The starting design is an 85-residue helical minibinder that lies with its third helix against nuclear transport factor 2 from Dikarya.

Target sequence: MSLDFNTLAQNFTQFYYNQFDTDRSQLGNLYRNESMLTFETSQLQGAKDIVEKLVSLPFQKVQHRITTLDAQPASPNGDVLVMITGDLLIDEEQNPQRFSQVFHLIPDGNSYYVFNDIFRLNYSA

Starting binder sequence: NRERVRRHRATIERLHRQLEIEKARGNAERQIKLLEEMIKQYKEILKLEEDPENGDLASQHKYRSKFELAEVKRLLKKAKAAAAQ

Backbone model:
């Protein structure tokens, strides 16, 4: 039986965005001290600094809506690379913000943690 | 107003280059001043991008500028805390 990394990526991403959209201050358990986030131009390492950055984002209410999700093995060791495009629905704004995000997920027991996380808003130059 | 936003962003780019120099020198007071000036520039950008008269401009880049301003504010808070120790 082969591992279905597509189902894994879908389930993790739905869990991650549900937790993000509900209370992003609780995301720390999904990161480790060696985890890195690139958020727009900022690079941060470690669960504490990563969560501090996410909490600092200037909105009260957000909903991630996935448009596309692609996944593949990142290495032979069971880690998974996930690429997402979608919309952020921020506060009471009518216009969504397009975004792209990459997760590099590493196995951790029966679950996964985020080793690399890259986030970009998609906008014209 | 597009040109005014471009001029503010060019100033921010210059301030970022100076900030990297002052971070390498360890000059905390200069870093704080540069971050404060960046905040001023971003606030001017947001005035232009949030003005309803500039609708198209506001809809495209509003959250880019908001996210960038929030990061500069976060860095300023850290720089002030480090300087106070």
């Amino acid at each position: 039986m082969s591992l279905d990394f597509n189902t894994l990526a879908q389930n993790f991403t739905q869990f991650y965005y549900n937790q993000f959209d509900t209370d992003r201050s609780q995301l720390g358990n999904l990161y480790r001290n060696e985890s890195m986030l690139t958020f727009e131009t900022s690079q941060l390492q470690g669960a504490k600094d990563i969560v501090e950055k996410l909490v600092s984002l200037p909105f009260q209410k957000v909903q991630h809506r996935i448009t596309t999700l692609d996944a593949q093995p990142a290495s032979p060791n069971g880690d998974v690379l996930v690429m997402i495009t979608g919309d952020l629905l921020i506060d009471e704004e009518q216009n969504p913000q397009r975004f792209s995000q990459v997760f590099h997920l590493i196995p951790d027991g029966n679950s996964y943690y985020v080793f690399n996380d890259i986030f970009r808003l998609n906008y014209s130059a | 107003n597009r040109e005014r936003v471009r001029r503010h962003r060019a100033t921010i780019e210059r301030l970022h280059r100076q900030l990297e120099i002052e971070k390498a020198r360890g000059n905390a007071e200069r870093q704080i001043k540069l971050l404060e000036e960046m905040i001023k520039q971003y606030k001017e950008i947001l005035k232009l991008e949030e003005d309803p008269e500039n609708g198209d401009l506001a809809s495209q880049h509003k959250y880019r500028s908001k996210f960038e301003l929030a990061e500069v504010k976060r860095l300023l808070k850290k720089a002030k805390a480090a300087a106070a120790q």

Everything said here about binding, structures and outcomes alike, comes from computational prediction rather than measurement.

In the middle of the interface, binder Phe67 rests against target Phe39, Pro58, Phe59 and Leu121. Binder Tyr63 meets target Ile90, Glu93 and Gln97, and binder Ala70 touches Pro58. At one end, binder His61 and Arg64 lean on target Tyr123, while binder Lys62 pairs with Glu93. At the other, binder Glu71 hydrogen-bonds to target Ser42 and pairs with target Lys53, and binder Arg74 and Lys78 form salt bridges with target Glu52.

All substitutions are in the binder. Each variant is made from, and compared with, the best design so far, called the parent.

## Variant 1

Together, p.Lys66Val, p.Phe67Asn and p.Ala70Leu are predicted to destabilize the complex severely. The binder has no reliable placement, so its new contacts are unknown. A polar asparagine probably suits target Phe39, Pro58, Phe59 and Leu121 poorly after the phenyl ring, although the other two substitutions, both beside Pro58, may contribute.

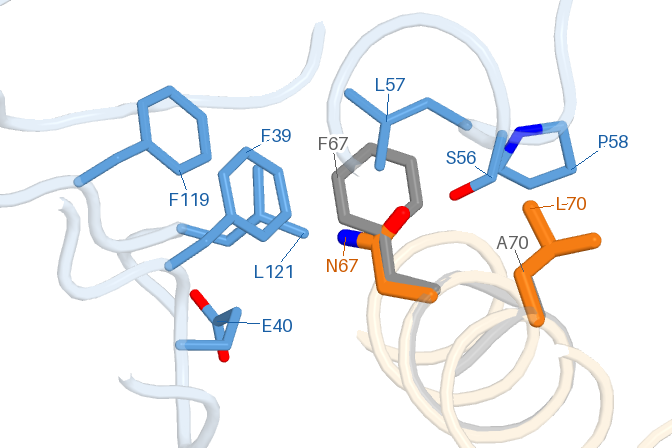
Overlay of p.Phe67Asn and p.Ala70Leu near target Phe39, Pro58 and Leu121, with old side chains gray, new ones orange and target residues blue. Each close-up shows one of several predicted models, with close polar atoms joined by dashes; some don't hold up in repeat predictions, and the text doesn't count them.

## Variant 2

With p.Tyr63Gln and p.Ala70Ile, predicted binding is weaker. The docking becomes uncertain. Glutamine removes the ring that lay against target Ile90, Glu93 and Gln97, and branched isoleucine may crowd target Pro58 where alanine fitted. Either could explain the loss.

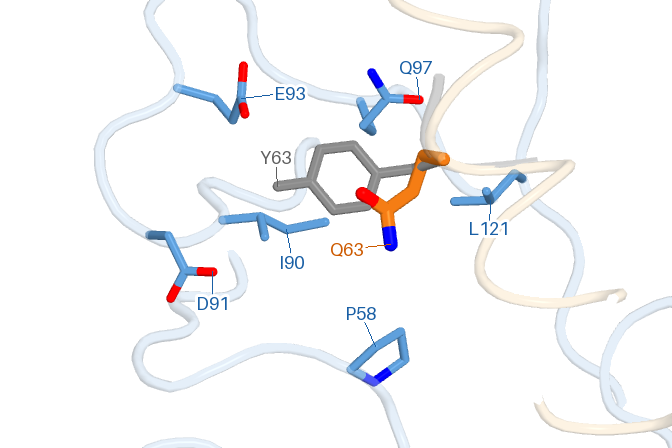
The p.Tyr63Gln site beside target Ile90, Glu93 and Gln97.

## Variant 3

The pair p.Ala24Gly and p.His61Leu is predicted to be harmless, with no clear benefit. Position 24, in helix 1, has no lasting target contact. Leu61 gives up the histidine's packing against target Tyr123, while binder Ser59 hydrogen-bonds to target Gln97, and binder Gln60 touches Gln97 and bonds to the backbone of target Arg98. These shifts may cancel out. The parent stays.

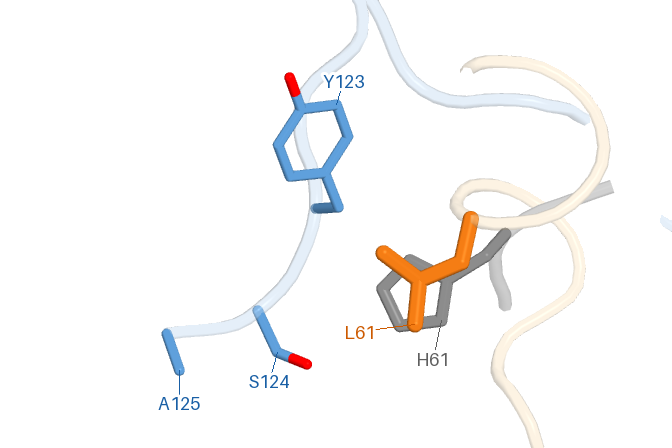
The p.His61Leu site with target Tyr123, Ser124 and Ala125.

## Variant 4

Combining p.Gln60Asn, p.Tyr63Phe and p.Phe67Leu is predicted to stabilize the complex, and this variant becomes the parent. Phe63 keeps the tyrosine's contacts with target Ile90 and Gln97, leaves Glu93, and reaches Phe59 and Leu121. Leu67 retains target Phe39, Pro58 and Leu121 but relinquishes Phe59. Asn60 settles against target Tyr123, which glutamine only grazed.

Losing the hydroxyl at 63 and some bulk at 67 plausibly lets these neighbors, one helical turn apart, share the hydrophobic surface better. No single substitution can be credited.

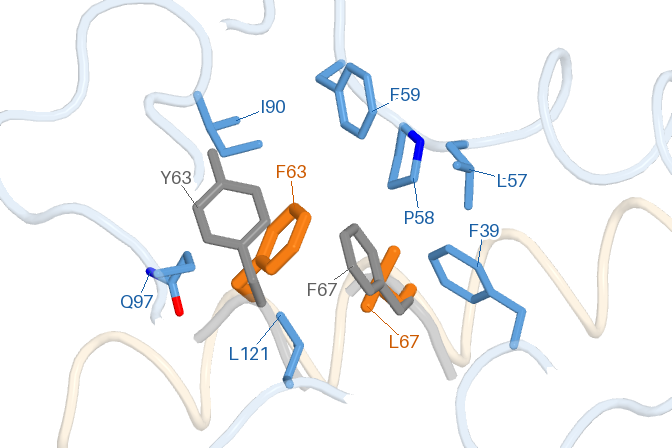
Substitutions p.Phe67Leu and p.Tyr63Phe among target Phe39, Phe59, Ile90 and Leu121.

## Variant 5

The set p.Phe63Asp, p.Leu67Glu and p.Glu71Asp is predicted to be very harmful. No dependable binding mode emerges. Carboxylates replace both hydrophobic side chains at target Leu121, and stripping water from them there is likely costly. The shorter Asp71 may also struggle to reach target Lys53.

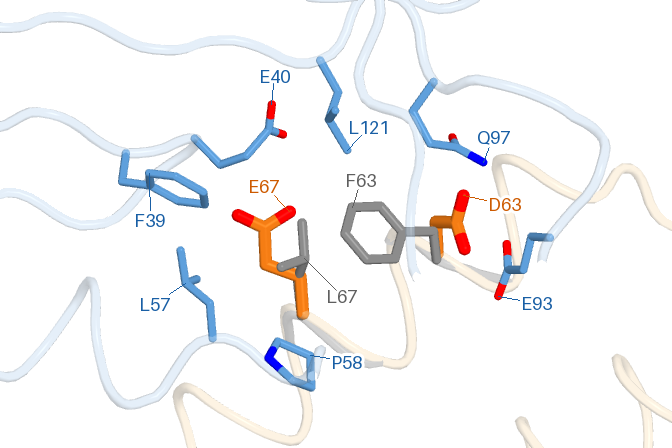
Overlay of p.Phe63Asp and p.Leu67Glu near target Phe39, Glu93 and Leu121.

## Variant 6

After p.Phe63Leu, p.Ala70Ile and p.Glu71Asp, predicted binding is much weaker. The binder's position is unresolved, even though each residue keeps its chemical class. Shape may be the issue: leucine offers less surface to target Phe59 and Ile90, isoleucine adds bulk at target Pro58, and aspartate shortens the reach toward target Lys53.

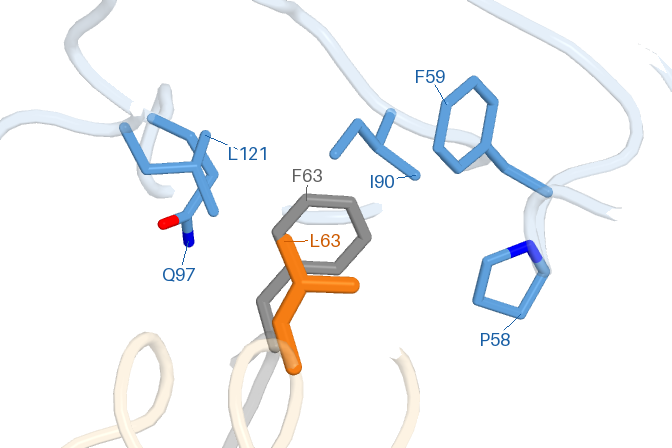
The p.Phe63Leu site beside target Phe59, Ile90 and Leu121.

## Variant 7

Introducing p.Ser59Met and p.Asn60Ser is predicted to be harmful. Met59 only brushes target Asn95, much as serine did, so its length adds little. Ser60 makes glancing contact with target Gln97 and Tyr123, and losing asparagine's firmer packing against Tyr123 may account for the decline.

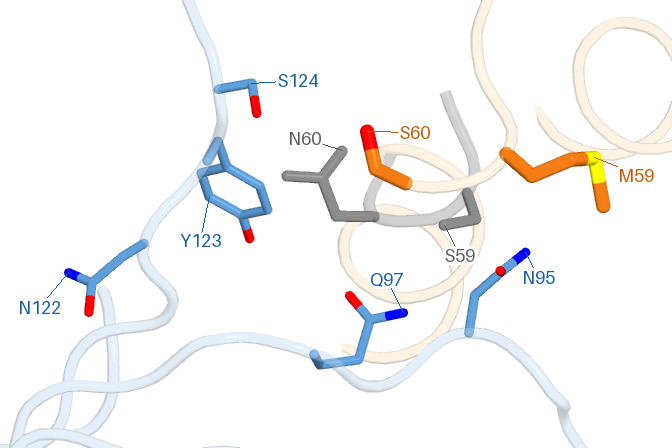
Substitutions p.Asn60Ser and p.Ser59Met near target Asn95, Gln97 and Tyr123.

## Variant 8

With p.Arg14Lys and p.Lys33Arg, predicted binding is essentially unchanged. These positions, in helices 1 and 2, keep their positive charge and have no persistent target contact before or after. Neither substitution is carried forward.

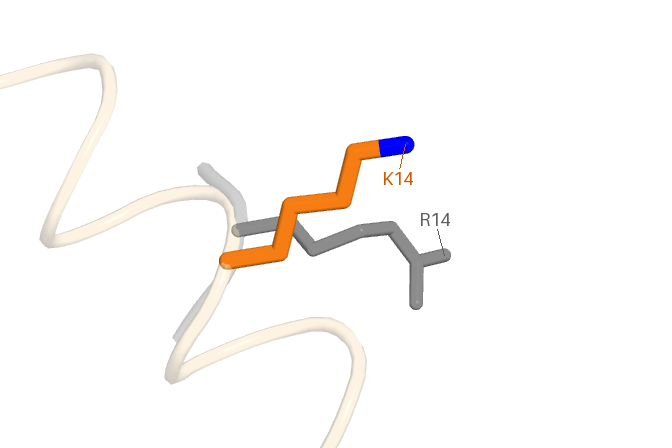
The p.Arg14Lys site, with no target residue close enough to draw.

## Variant 9

Two tryptophans, p.Lys66Trp and p.Leu67Trp, are predicted to destabilize the complex greatly. The binder cannot be placed with confidence. The parent's salt bridge from Lys66 to target Glu93 is no longer possible, and an indole at 67 may be too large for the space by target Phe39, Pro58 and Leu121, which accommodates leucine or phenylalanine.

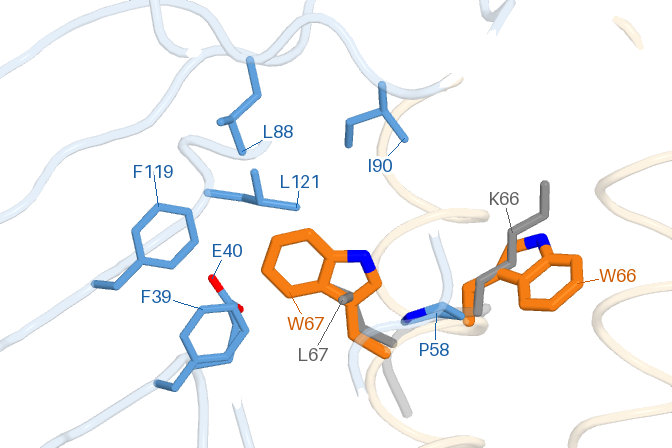
Substitutions p.Leu67Trp and p.Lys66Trp near target Phe39, Pro58 and Ile90.

## Variant 10

For p.Lys66Phe, p.Ala70Phe and p.Glu71Leu, predicted binding is far weaker. No trustworthy arrangement is found. Nonpolar residues replace the salt-bridge partners of target Glu93 and Lys53, and a ring replaces the methyl group against target Pro58. Lost charge pairing and crowding are both plausible causes.

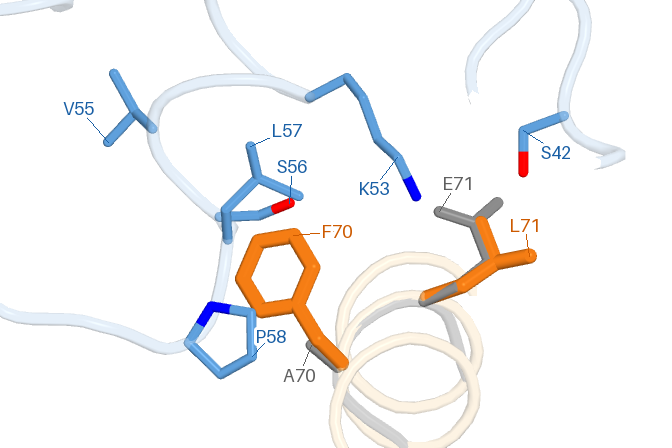
Overlay of p.Ala70Phe and p.Glu71Leu beside target Ser42, Lys53 and Pro58.

## Variant 11

Taken together, p.Arg64Lys, p.Glu71Leu and p.Lys78Ala are predicted to be highly harmful. The bound geometry is uncertain. In the parent, Arg64 lies against target Tyr123, Glu71 pairs with target Lys53, and Lys78 pairs with target Asp49 and Glu52. Since binder Phe63 and Leu67 are untouched, the hydrophobic center appears insufficient without its polar surroundings.

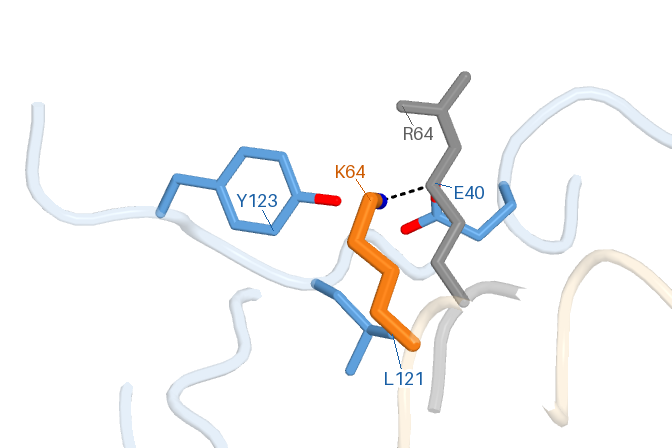
The p.Arg64Lys site with target Glu40, Leu121 and Tyr123.

## Variant 12

The substitutions p.His8Leu, p.Arg17Lys and p.Lys33Arg are predicted to be neutral. All lie in helices 1 and 2, and neither old nor new side chains engage the target steadily. Binder Arg74 stops packing against target Lys53, at no evident cost. The parent is retained.

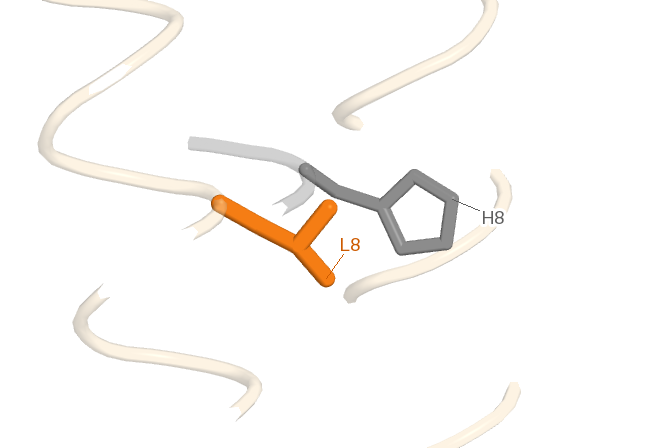
The p.His8Leu site, with no target residue in drawing range.

## Variant 13

With p.Glu71Trp, p.Arg74Met and p.Lys78Tyr, the complex is predicted to be strongly destabilized. It has no well-defined docking. These substitutions remove the charges that paired with target Asp49, Glu52 and Lys53, and large uncharged side chains seem a poor match for that charged target helix.

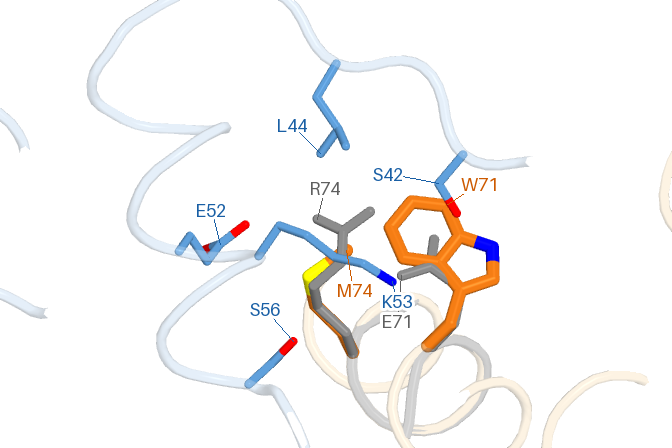
Overlay of p.Arg74Met and p.Glu71Trp near target Ser42, Glu52 and Lys53.

## Variant 14

The combination p.Ile21Glu, p.Asp56Glu and p.Ser65Val is predicted to be helpful and becomes the new parent. Glu56 just reaches target Asn95, whereas aspartate had no steady partner, and binder Arg64 gains a salt bridge with target Glu40. Positions 21 and 65 remain without lasting target contacts. Glutamate favors helices more than aspartate does and might steady this part of helix 3, but the contacts do not reveal which substitution matters.

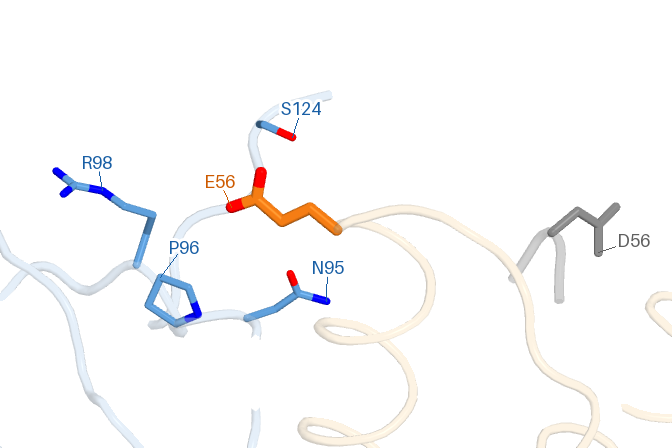
Overlay of p.Asp56Glu near target Asn95, Pro96 and Arg98.

## Variant 15

Under p.Ser59Tyr, p.Phe63Ile and p.Arg74Leu, predicted binding is much weaker. Tyr59 touches target Asn95 as serine did. Ile63 keeps target Ile90 and Gln97 but loses Phe59 and Leu121, though binder Leu67 picks up Phe59. Leu74 rests against target Glu52 and Lys53 without arginine's salt bridge to Glu52.

The bridges from binder Arg64 to target Glu40 and from binder Lys78 to target Asp49 also disappear. Thinner central packing and lost charge pairs probably add up.

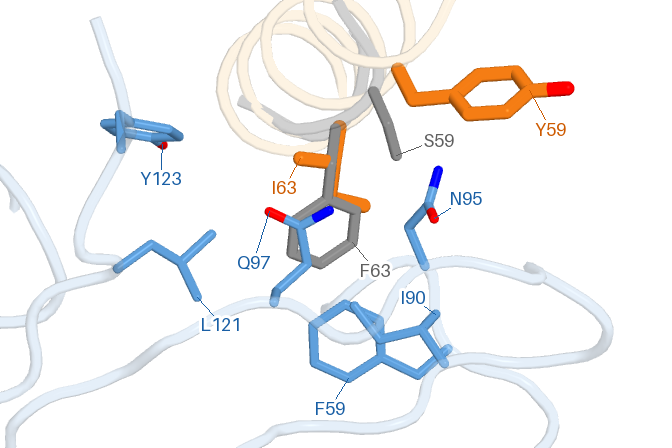
Substitutions p.Phe63Ile and p.Ser59Tyr among target Phe59, Ile90, Asn95 and Leu121.

## Variant 16

Making p.Leu48Glu and p.His61Leu leaves predicted binding about the same. Position 48, in helix 2, has no stable target contact with either residue. In this parent His61 no longer holds target Tyr123, so leucine has little to disturb. Neither substitution is kept.

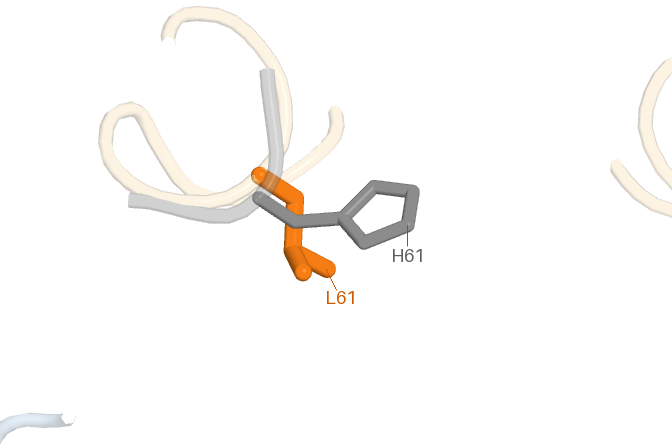
The p.His61Leu site, with no target residue near enough to show.

## Variant 17

Jointly, p.Asn60Ser, p.Ala70Phe and p.Glu71Tyr are predicted to be very harmful. The binder finds no convincing position. Asn60 only skims target Pro96 and Gln97 in this parent, so the likelier causes are added bulk against target Pro58 and the missing charge opposite target Lys53.

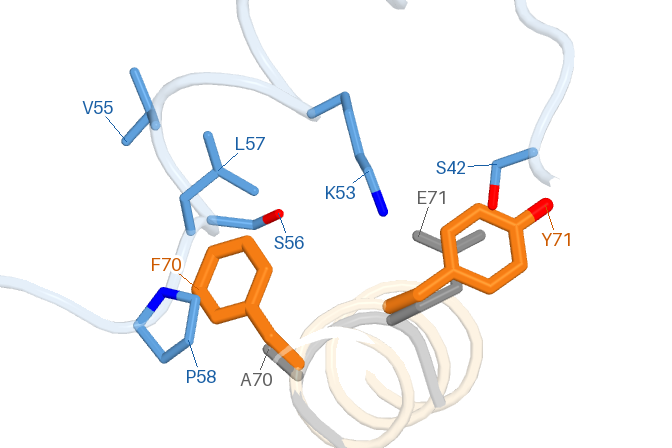
Overlay of p.Ala70Phe and p.Glu71Tyr beside target Ser42, Lys53 and Pro58.

## Variant 18

With p.Lys62Leu and p.Lys80Ala, predicted binding is stronger, and the variant takes over as parent. Neither helix 3 position contacts the target steadily in the previous parent or here, but binder Lys66 regains its salt bridge with target Glu93. The benefit seems indirect. Removing a positive charge one turn from Lys66 might help orient it, and both leucine and alanine suit helices.

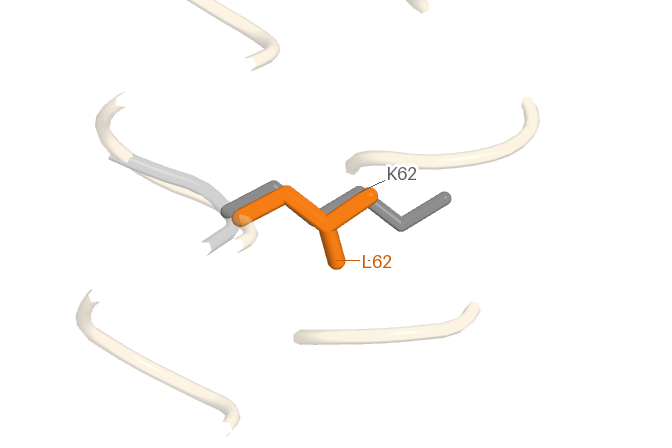
The p.Lys62Leu site, with no target residue close enough to appear.

## Variant 19

The pair p.Phe63Arg and p.Leu67Met is predicted to destabilize the complex, so the parent stands. Arg63 pairs with target Glu93 and lies along Ile90, Leu121 and Tyr123, but loses Phe59 and Gln97. Met67 keeps leucine's partners and adds target Phe59.

Binder Asn60 switches its hydrogen bond from target Gln97 to Ser124, binder Ser59 leaves target Asn95, and binder Arg64 loses its bridge to target Glu40. The new salt bridge apparently cannot repay the loss of the ring and the surrounding contacts.

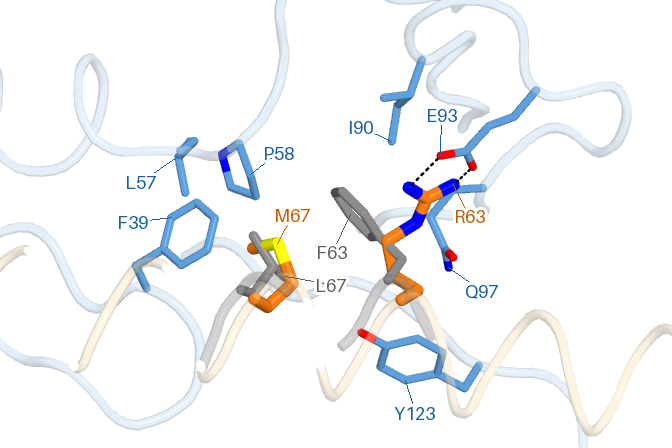
Substitutions p.Phe63Arg and p.Leu67Met near target Phe39, Ile90, Glu93 and Tyr123.

## The resulting design and the target's preferences

Variant 18 is the best design overall, with predicted binding far stronger than that of the start. It carries p.Ile21Glu, p.Asp56Glu, p.Gln60Asn, p.Lys62Leu, p.Tyr63Phe, p.Ser65Val, p.Phe67Leu and p.Lys80Ala.

Final binder sequence: NRERVRRHRATIERLHRQLEEEKARGNAERQIKLLEEMIKQYKEILKLEEDPENGELASNHLFRVKLELAEVKRLLKKAAAAAAQ

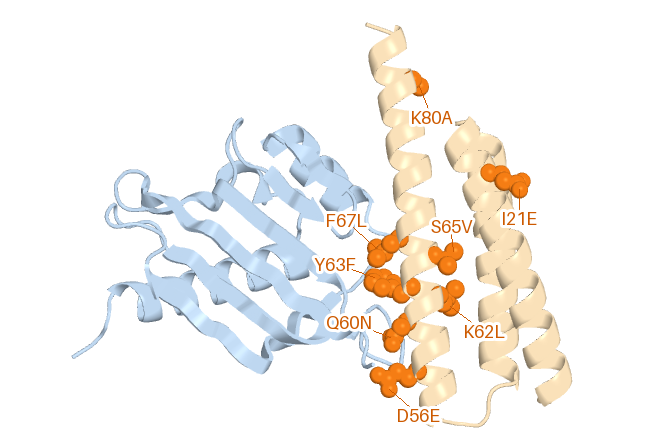
The whole final complex, with the target pale blue, the binder pale orange and side chains that differ from the start as orange spheres.

The predictions favor one helix with a fitted hydrophobic center. In the confidently modelled final interface, binder Phe63 covers target Phe59, Ile90, Gln97 and Leu121, the medium-sized Leu67 meets target Phe39, Pro58 and Leu121, and the small Ala70 sits against Pro58.

Around this center, they favor complementary charges: binder Glu56 with target Arg98, Arg64 with target Glu40, Lys66 with target Glu93, Glu71 with target Lys53, and Lys78 with target Asp49 and Glu52. Binder Asn60, Arg64 and Glu71 add hydrogen bonds to target Gln97, Tyr123 and Ser42, respectively. Binder Arg74 lies against target Lys53 and Ser56, but it sits near a like charge and ends without its Glu52 bridge, so its value is less clear.

The substitutions confined to helices 1 and 2 make little predicted difference. On helix 3, the predictions disfavor polar or aliphatic replacements at 63, polar or very large residues at 67, added bulk at 70, and shortening or neutralizing Glu71. These substitutions always come with others, so each warning is an inference. Overall, the predictions favor a phenyl ring, a leucine and an alanine on successive turns, with the charged border around them preserved.